# A helical minibinder against a BolA-like protein

The binder covered a surface of helix, strand and adjoining loops on a BolA-like protein from saccharomyceta. It was 83 residues long and met this surface mainly with its second and third helices and the loop between them. All structures and binding outcomes here came from models, and none was measured.

Target sequence: MDEYEKKIYGILKSEFEPKSLSVKDVSGGCGSMFAIVVESERFKGIPMIKQHRLVNETLKDEIAQWHGLQLKTKSV

Starting binder: NRKRIRRLIKRLKRLKRIMRSFKKIMPNTYKKLEKEIEFFEEEVEKVIKAAEKEEDEELVLEVLIEAIKSGRELIELLIKAAQ

Structure prediction before any mutation:
Amino acid sequence: MDEYEKKIYGILKSEFEPKSLSVKDVSGGCGSMFAIVVESERFKGIPMIKQHRLVNETLKDEIAQWHGLQLKTKSV
Amino acid sequence: NRKRIRRLIKRLKRLKRIMRSFKKIMPNTYKKLEKEIEFFEEEVEKVIKAAEKEEDEELVLEVLIEAIKSGRELIELLIKAAQ
């Protein structure tokens, strides 16, 4: 992981305490598109679309700089 | 908001068809981003189904807009990879 990916990883790790977490720049290092997979007990009982909102709110300032996000959320 | 939601769903489906065209026409280029395209196709289906059930129309618009942004960027990456 590069330094920026580590920053995003750290934010999500702190907020969601995930069982599994993946953060990857899928734009060849340009920082324009990220693929994120978050598996967390914090998502239990929450519909997928609201799980996505929680991640988007946490990363809102970062996502505003990206051209795209591929996001997958899983409850444990 | 329901007209906007239907319009955005049509747009997502159009983006999916464009990606399928890359698979036929430029299979080597497609293969470079195959995981990302499969991810997009899977998530588009889930998002559309969730959008049909969700009463919070602003939340639905947020999710659809994000999905469209991602689909557009993925097509740009495919075009770049084809060069």

Each round mutated the binder, starting from the running best.

## 1. E62K and K69I

Binder Glu62 had formed a salt bridge with target Arg53. Binder Lys69 had hydrogen-bonded to the backbone of target Trp66 and rested on target His67. All told, the double variant was predicted to bind more weakly, and it was dropped.

It could not be placed reliably on the target. Like-charge repulsion at position 62 or the loss of the amine at 69 could have been responsible.

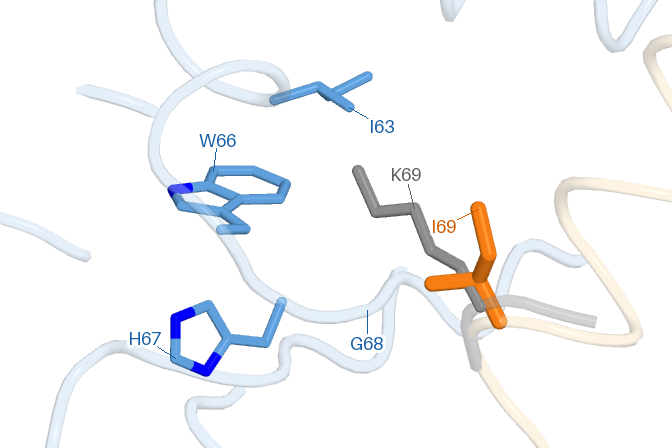
K69I near target Ile63, Trp66, His67 and Gly68, with the old side chain gray, the new one orange and target residues blue. Throughout, dashed lines are the polar contacts of just the one model drawn; the discussion ignores those that don't recur across predictions.

## 2. E42S

Binder Glu42 had only grazed target Lys72. Once E42S was introduced, the modelled interaction persisted about unaltered, and the running best stayed.

Serine made no lasting contact, which suggested that this edge position contributed little.

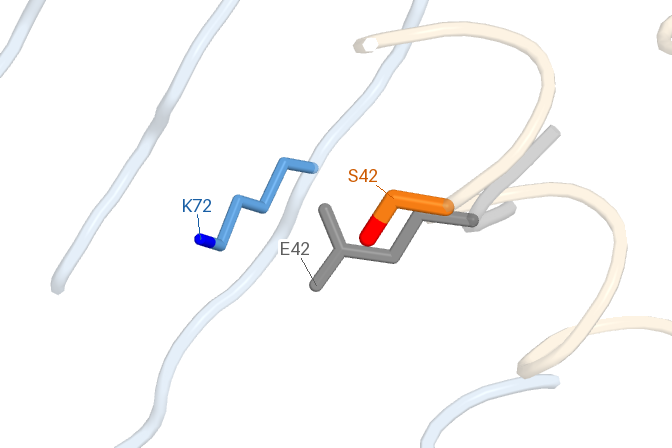
E42S beside target Lys72.

## 3. L59D, V63A, E73V and L74E

Binder Leu59 had lain against target Ile49, Lys50 and Arg53, and binder Val63 against the same isoleucine. Binder Glu73 had hydrogen-bonded to target Ser32 and His67 and touched Met33, while binder Leu74 brushed target Met33 and Gln70. With these mutations, the predicted hold on the target loosened greatly, and they were discarded.

No dependable binding pose emerged. Stripping nonpolar cover from target Ile49 was one plausible cause among several.

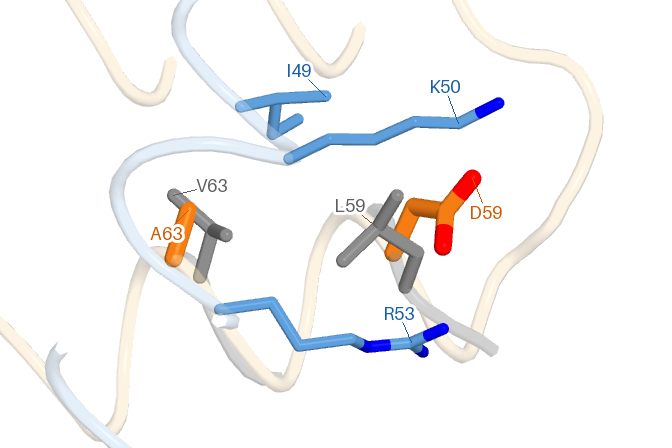
L59D and V63A laid onto the earlier design's pose, with target Ile49, Lys50 and Arg53.

## 4. E36R

Binder Glu36 had touched target Val26 and used its backbone to hydrogen-bond to target Gln70. E36R had essentially no effect on predicted binding and was not kept.

Arginine preserved those contacts and also leaned on target Gln70. A backbone bond needs no particular side-chain charge, which probably explained the tolerance.

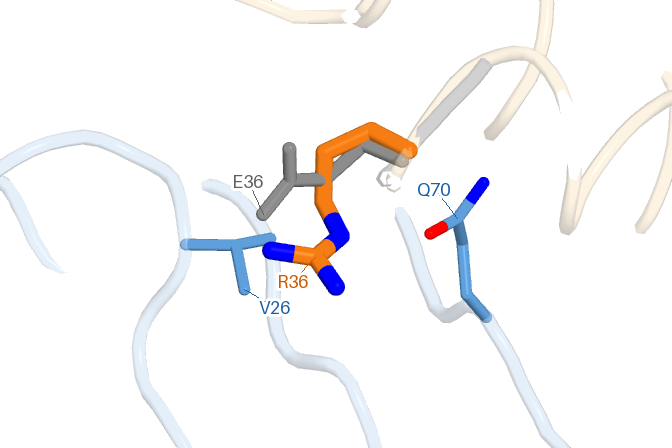
E36R with target Val26 and Gln70.

## 5. E66I

Binder Glu66 had barely reached target Asn56 and Leu69. In terms of predicted binding, E66I made the binder far superior to the running best, and it was carried forward.

Isoleucine packed against both residues, and binder Glu43 gained a salt bridge to target Lys72. A branched hydrocarbon likely suited the target's leucine much better than a carboxylate, which is costly to shield from water.

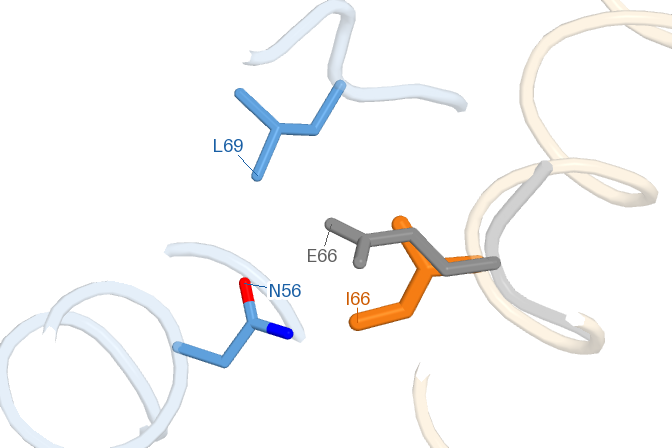
E66I with target Asn56 and Leu69.

## 6. V63R

Binder Val63 had sat against target Ile49. All told, the V63R variant was predicted to bind far more weakly and was set aside.

Its position on the target became uncertain. A long, charged side chain presumably fitted poorly in this snug nonpolar spot, near the target's own positive Arg53.

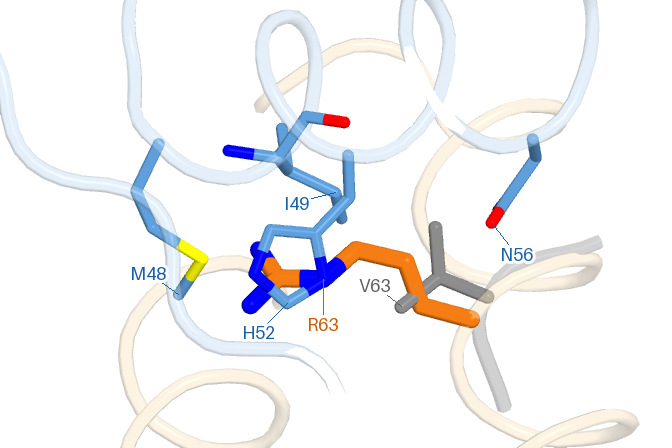
V63R laid onto the earlier design's pose, with target Met48, Ile49, His52 and Asn56.

## 7. F40Q and L59A

Binder Phe40 had skimmed target Gln70, and binder Leu59 had contacted target Ile49, Lys50 and Arg53. Once the pair was introduced, the modelled interaction strengthened, and this variant became the running best.

Binder Gln40 hydrogen-bonded to target Gln70, while binder Ala59 still touched target Lys50 and Arg53. Binder Glu54 gained a salt bridge to target Lys50, although binder Phe39 slipped off target Leu71 and Lys72. The amide pairing, a closer fit around the smaller alanine, or both may have helped.

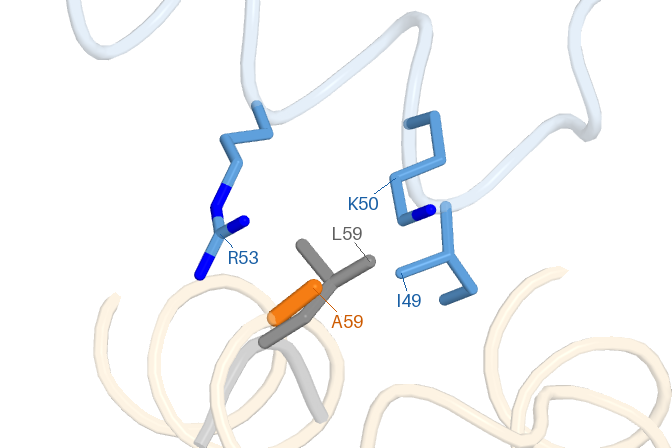
L59A with target Ile49, Lys50 and Arg53.

## 8. N28R, E34K, A67V and S70G

Binder Asn28, Glu34 and Ala67 had made no steady target contact, whereas binder Ser70 had hydrogen-bonded to the backbone of target Leu69. With these mutations, the predicted hold tightened, and all four were carried forward.

The first three positions stayed out of contact, and glycine lightly touched target Met33, Gly68 and Leu69. Binder Phe39 regained target Leu71 and binder Val63 reached target Arg53, while binder Glu73 lost its hydrogen bond to target His67. Glycine may have let the helix settle closer, but its contribution was not isolated.

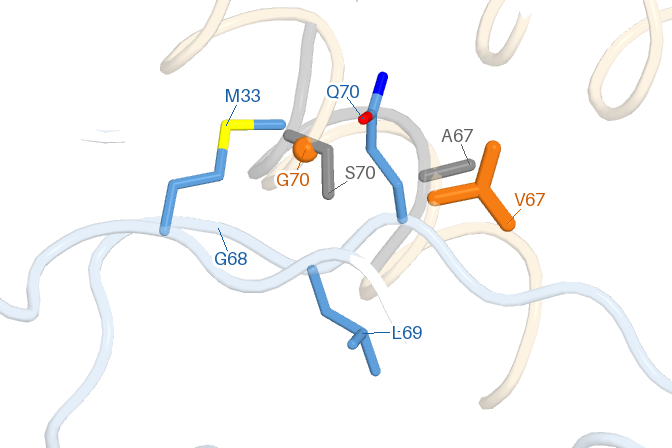
S70G and A67V with target Met33, Gly68, Leu69 and Gln70.

## 9. E43P, E54A, I66V and E73P

Binder Glu43 and Glu54 had formed salt bridges with target Lys72 and Lys50, respectively. Binder Ile66 had packed against target Asn56 and Leu69, and binder Glu73 had hydrogen-bonded to target Ser32. The set sharply weakened predicted binding and was dropped.

Valine kept the packing at position 66, but the salt bridges and the bond to target Ser32 disappeared. Proline lacks the backbone NH that a helix relies on, so both contacting helices may also have been strained.

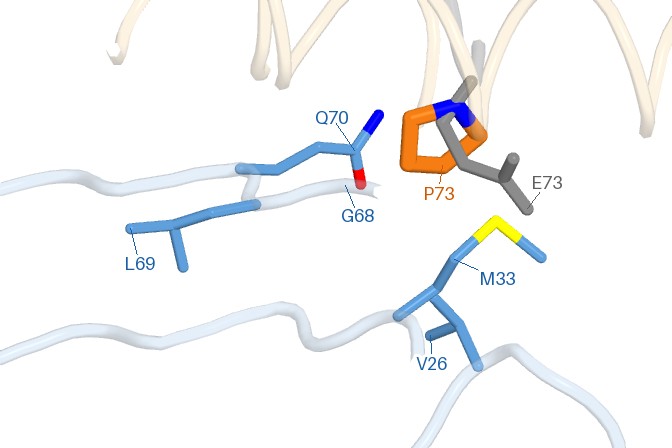
E73P, with the old binder laid onto the new pose, near target Val26, Met33, Gly68, Leu69 and Gln70.

## 10. F39N, E43R, E54D and A59S

Binder Phe39 had covered target Val37, Gln70, Leu71 and Lys72. Binder Glu43 and Glu54 had paired with target Lys72 and Lys50, and binder Ala59 had touched target Lys50 and Arg53. In terms of predicted binding, the variant was far inferior to the running best, which was retained.

Binder Asn39 hardly reached target Gln70, and neither Arg43 nor Asp54 of the binder kept its salt bridge. Binder Ser59 hydrogen-bonded to target Arg53, apparently too little to offset the lost aromatic packing and charge pairs.

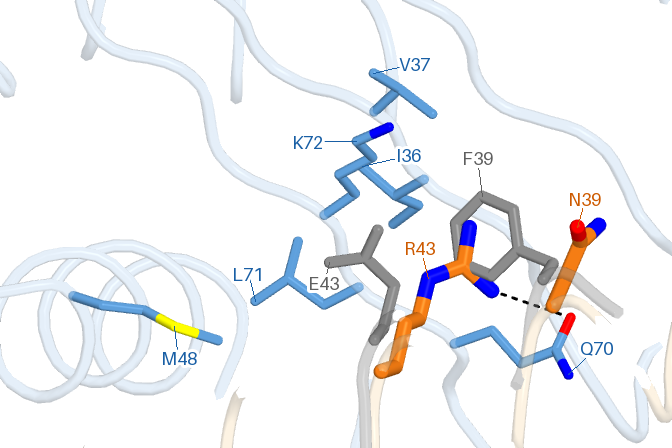
E43R and F39N with target Ile36, Val37, Met48, Gln70, Leu71 and Lys72.

## 11. E43Y

Binder Glu43 had lain along target Lys72 in a salt bridge. All told, the E43Y variant was predicted to bind about as well as before and was not adopted.

Tyrosine packed against target His52, Gln70 and Leu71, while binder Glu42 took over the bridge to target Lys72. These gains plausibly balanced the loss.

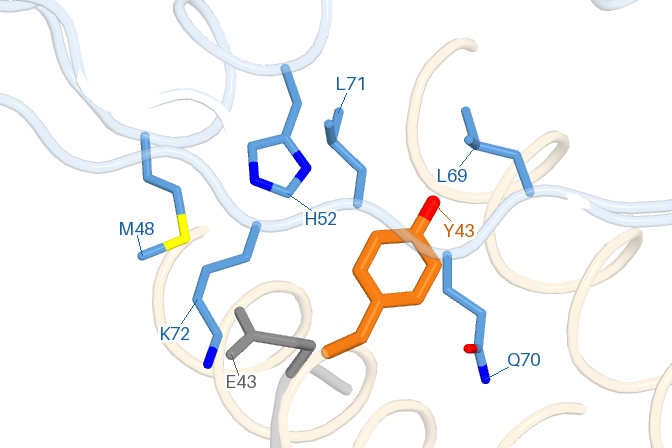
E43Y with target Met48, His52, Leu69, Gln70, Leu71 and Lys72.

## 12. E43W and G70H

Binder Glu43 had paired with target Lys72, and binder Gly70 had sat lightly over target Met33, Gly68 and Leu69. Once both mutations were introduced, the modelled interaction weakened greatly, and they were discarded.

Both rings found packing and hydrogen bonds to the target's strand backbone, but binder Gln40 lost its bond to target Gln70, and binder Lys69 its bond to target Ile63. Since tyrosine had been tolerated at 43, crowding at 70 seemed likely, though the larger tryptophan could also have contributed.

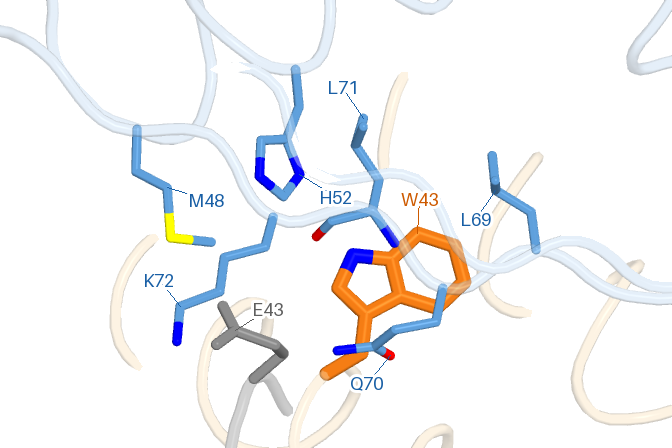
E43W with target Met48, His52, Leu69, Gln70, Leu71 and Lys72.

## 13. K69V

Binder Lys69 had hydrogen-bonded to the backbone of target Ile63 and Trp66 and rested on His67. With K69V, the predicted hold loosened greatly, so lysine stayed.

Valine only grazed target His67 and Gly68, and the binder's loop lost its salt bridges to target Lys50. Lysine's reach and its amine, which can donate to backbone carbonyls, probably anchored this side. Isoleucine in round 1 had lacked both too.

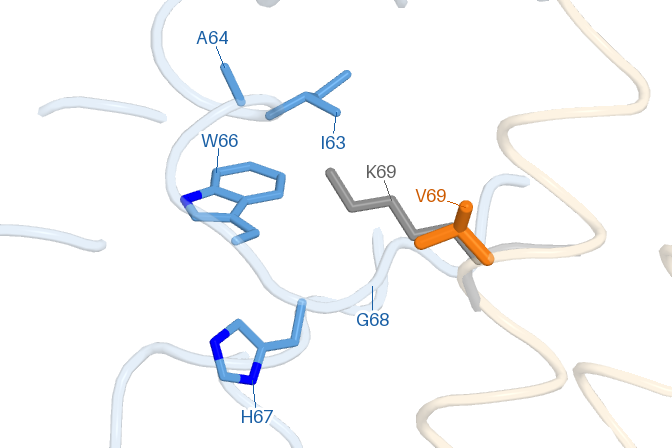
K69V with target Ile63, Ala64, Trp66, His67 and Gly68.

## 14. K46A, D56Q, G70F and E73S

Binder Lys46 had touched target Met48, close to the like charge of Lys72, and binder Asp56 had bridged to target Lys50 and Arg53. Binder Gly70 had skimmed the target's strands, and binder Glu73 had bonded to target Ser32. Together the mutations greatly weakened predicted binding and were not kept.

Binder Ala46 still touched target Met48, but binder Gln56 traded salt bridges for a hydrogen bond, and binder Ser73 bonded to the target's His67 backbone instead. Binder Phe70 packed widely around target Trp66, yet its bulk may have displaced the helix.

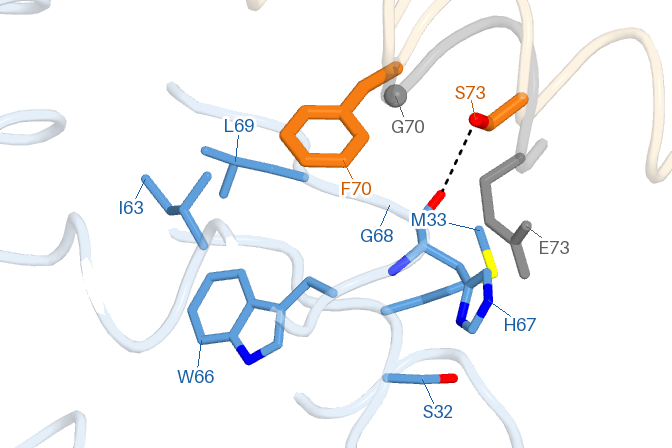
G70F and E73S with target Ser32, Met33, Ile63, Trp66, His67, Gly68 and Leu69.

## 15. E54Y, D56N, E62Q and V63A

Binder Glu54, Asp56 and Glu62 had formed salt bridges with the target's Lys50 and Arg53 patch, and binder Val63 had nestled against target Ile49, His52 and Arg53. In terms of predicted binding, the variant fell far below the running best and was dropped.

The tyrosine made no stable contact, the amides offered hydrogen bonds in place of charge pairs, and the alanine scarcely reached target Ile49. Neutralizing the acids and shrinking the valine may both have been costly.

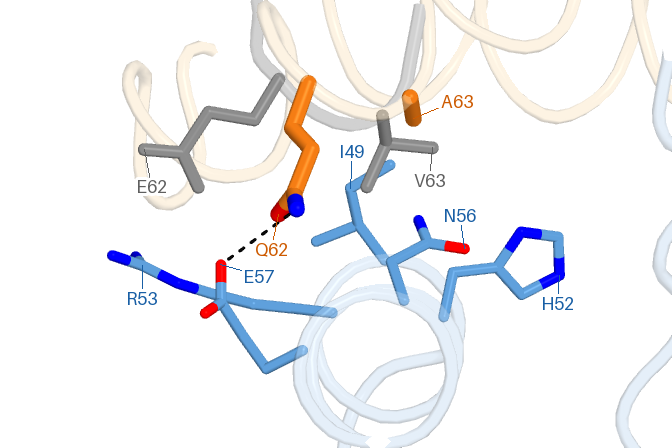
V63A and E62Q with target Ile49, His52, Arg53, Asn56 and Glu57.

## 16. E43F, D56E, K69E and L74T

Binder Glu43 had paired with target Lys72, and binder Asp56 with target Lys50 and Arg53. Binder Lys69 had bonded to the target's backbone, while binder Leu74 brushed target Met33 and Gln70. All told, this variant was predicted to bind far more weakly and was discarded.

Phenylalanine packed much as tyrosine had, binder Glu56 kept the salt bridges, and threonine changed little. Binder Glu69 could not donate to backbone carbonyls and barely met target His67, making it the likeliest cause given round 13.

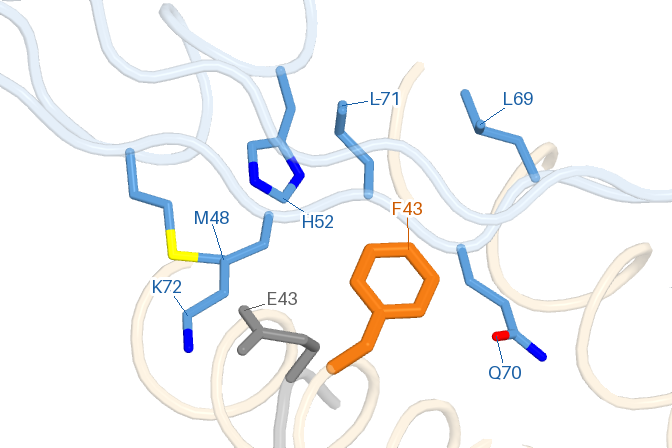
E43F with target Met48, His52, Leu69, Gln70, Leu71 and Lys72.

## The best design and what the target wants

The best design came from round 8 and carried N28R, E34K, F40Q, L59A, E66I, A67V and S70G. It was predicted to bind far better than the start, with a confidently modelled interface.

Final binder: NRKRIRRLIKRLKRLKRIMRSFKKIMPRTYKKLKKEIEFQEEEVEKVIKAAEKEEDEEAVLEVLIIVIKGGRELIELLIKAAQ

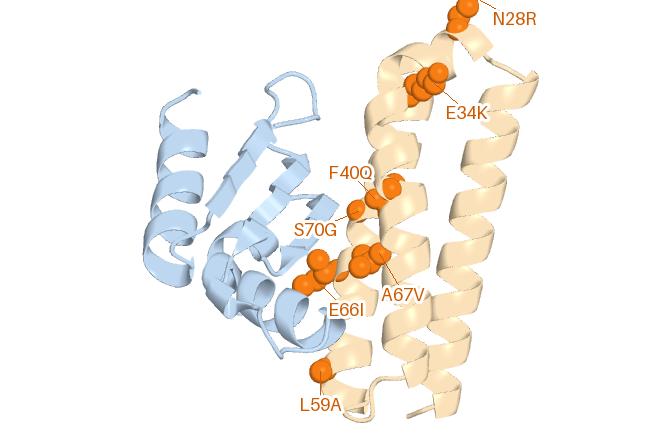
The whole final complex, with the target pale blue, the binder pale orange and side chains that differ from the start as orange spheres.

Single mutations gave the clearest evidence, all on the binder's third helix. The predictions favored nonpolar isoleucine at 66 against target Leu69, compact valine at 63 against target Ile49, and lysine at 69 reaching the backbone of target Ile63 and Trp66.

Combined mutations suggested, less firmly, acids at binder positions 54, 56 and 62 facing target Lys50 and Arg53, and small residues at 59 and 70. They also pointed to binder Phe39 and Gln40 over the strand around target Gln70, and binder Glu73 beside target Ser32. Binder positions 36, 42 and 43 tolerated the single changes tried.

The predictions argued against arginine at binder position 63 and against losing the lysine at 69. More tentatively, they disfavored rings at 70, prolines in the contacting helices and removal of the acids facing the target's basic patch.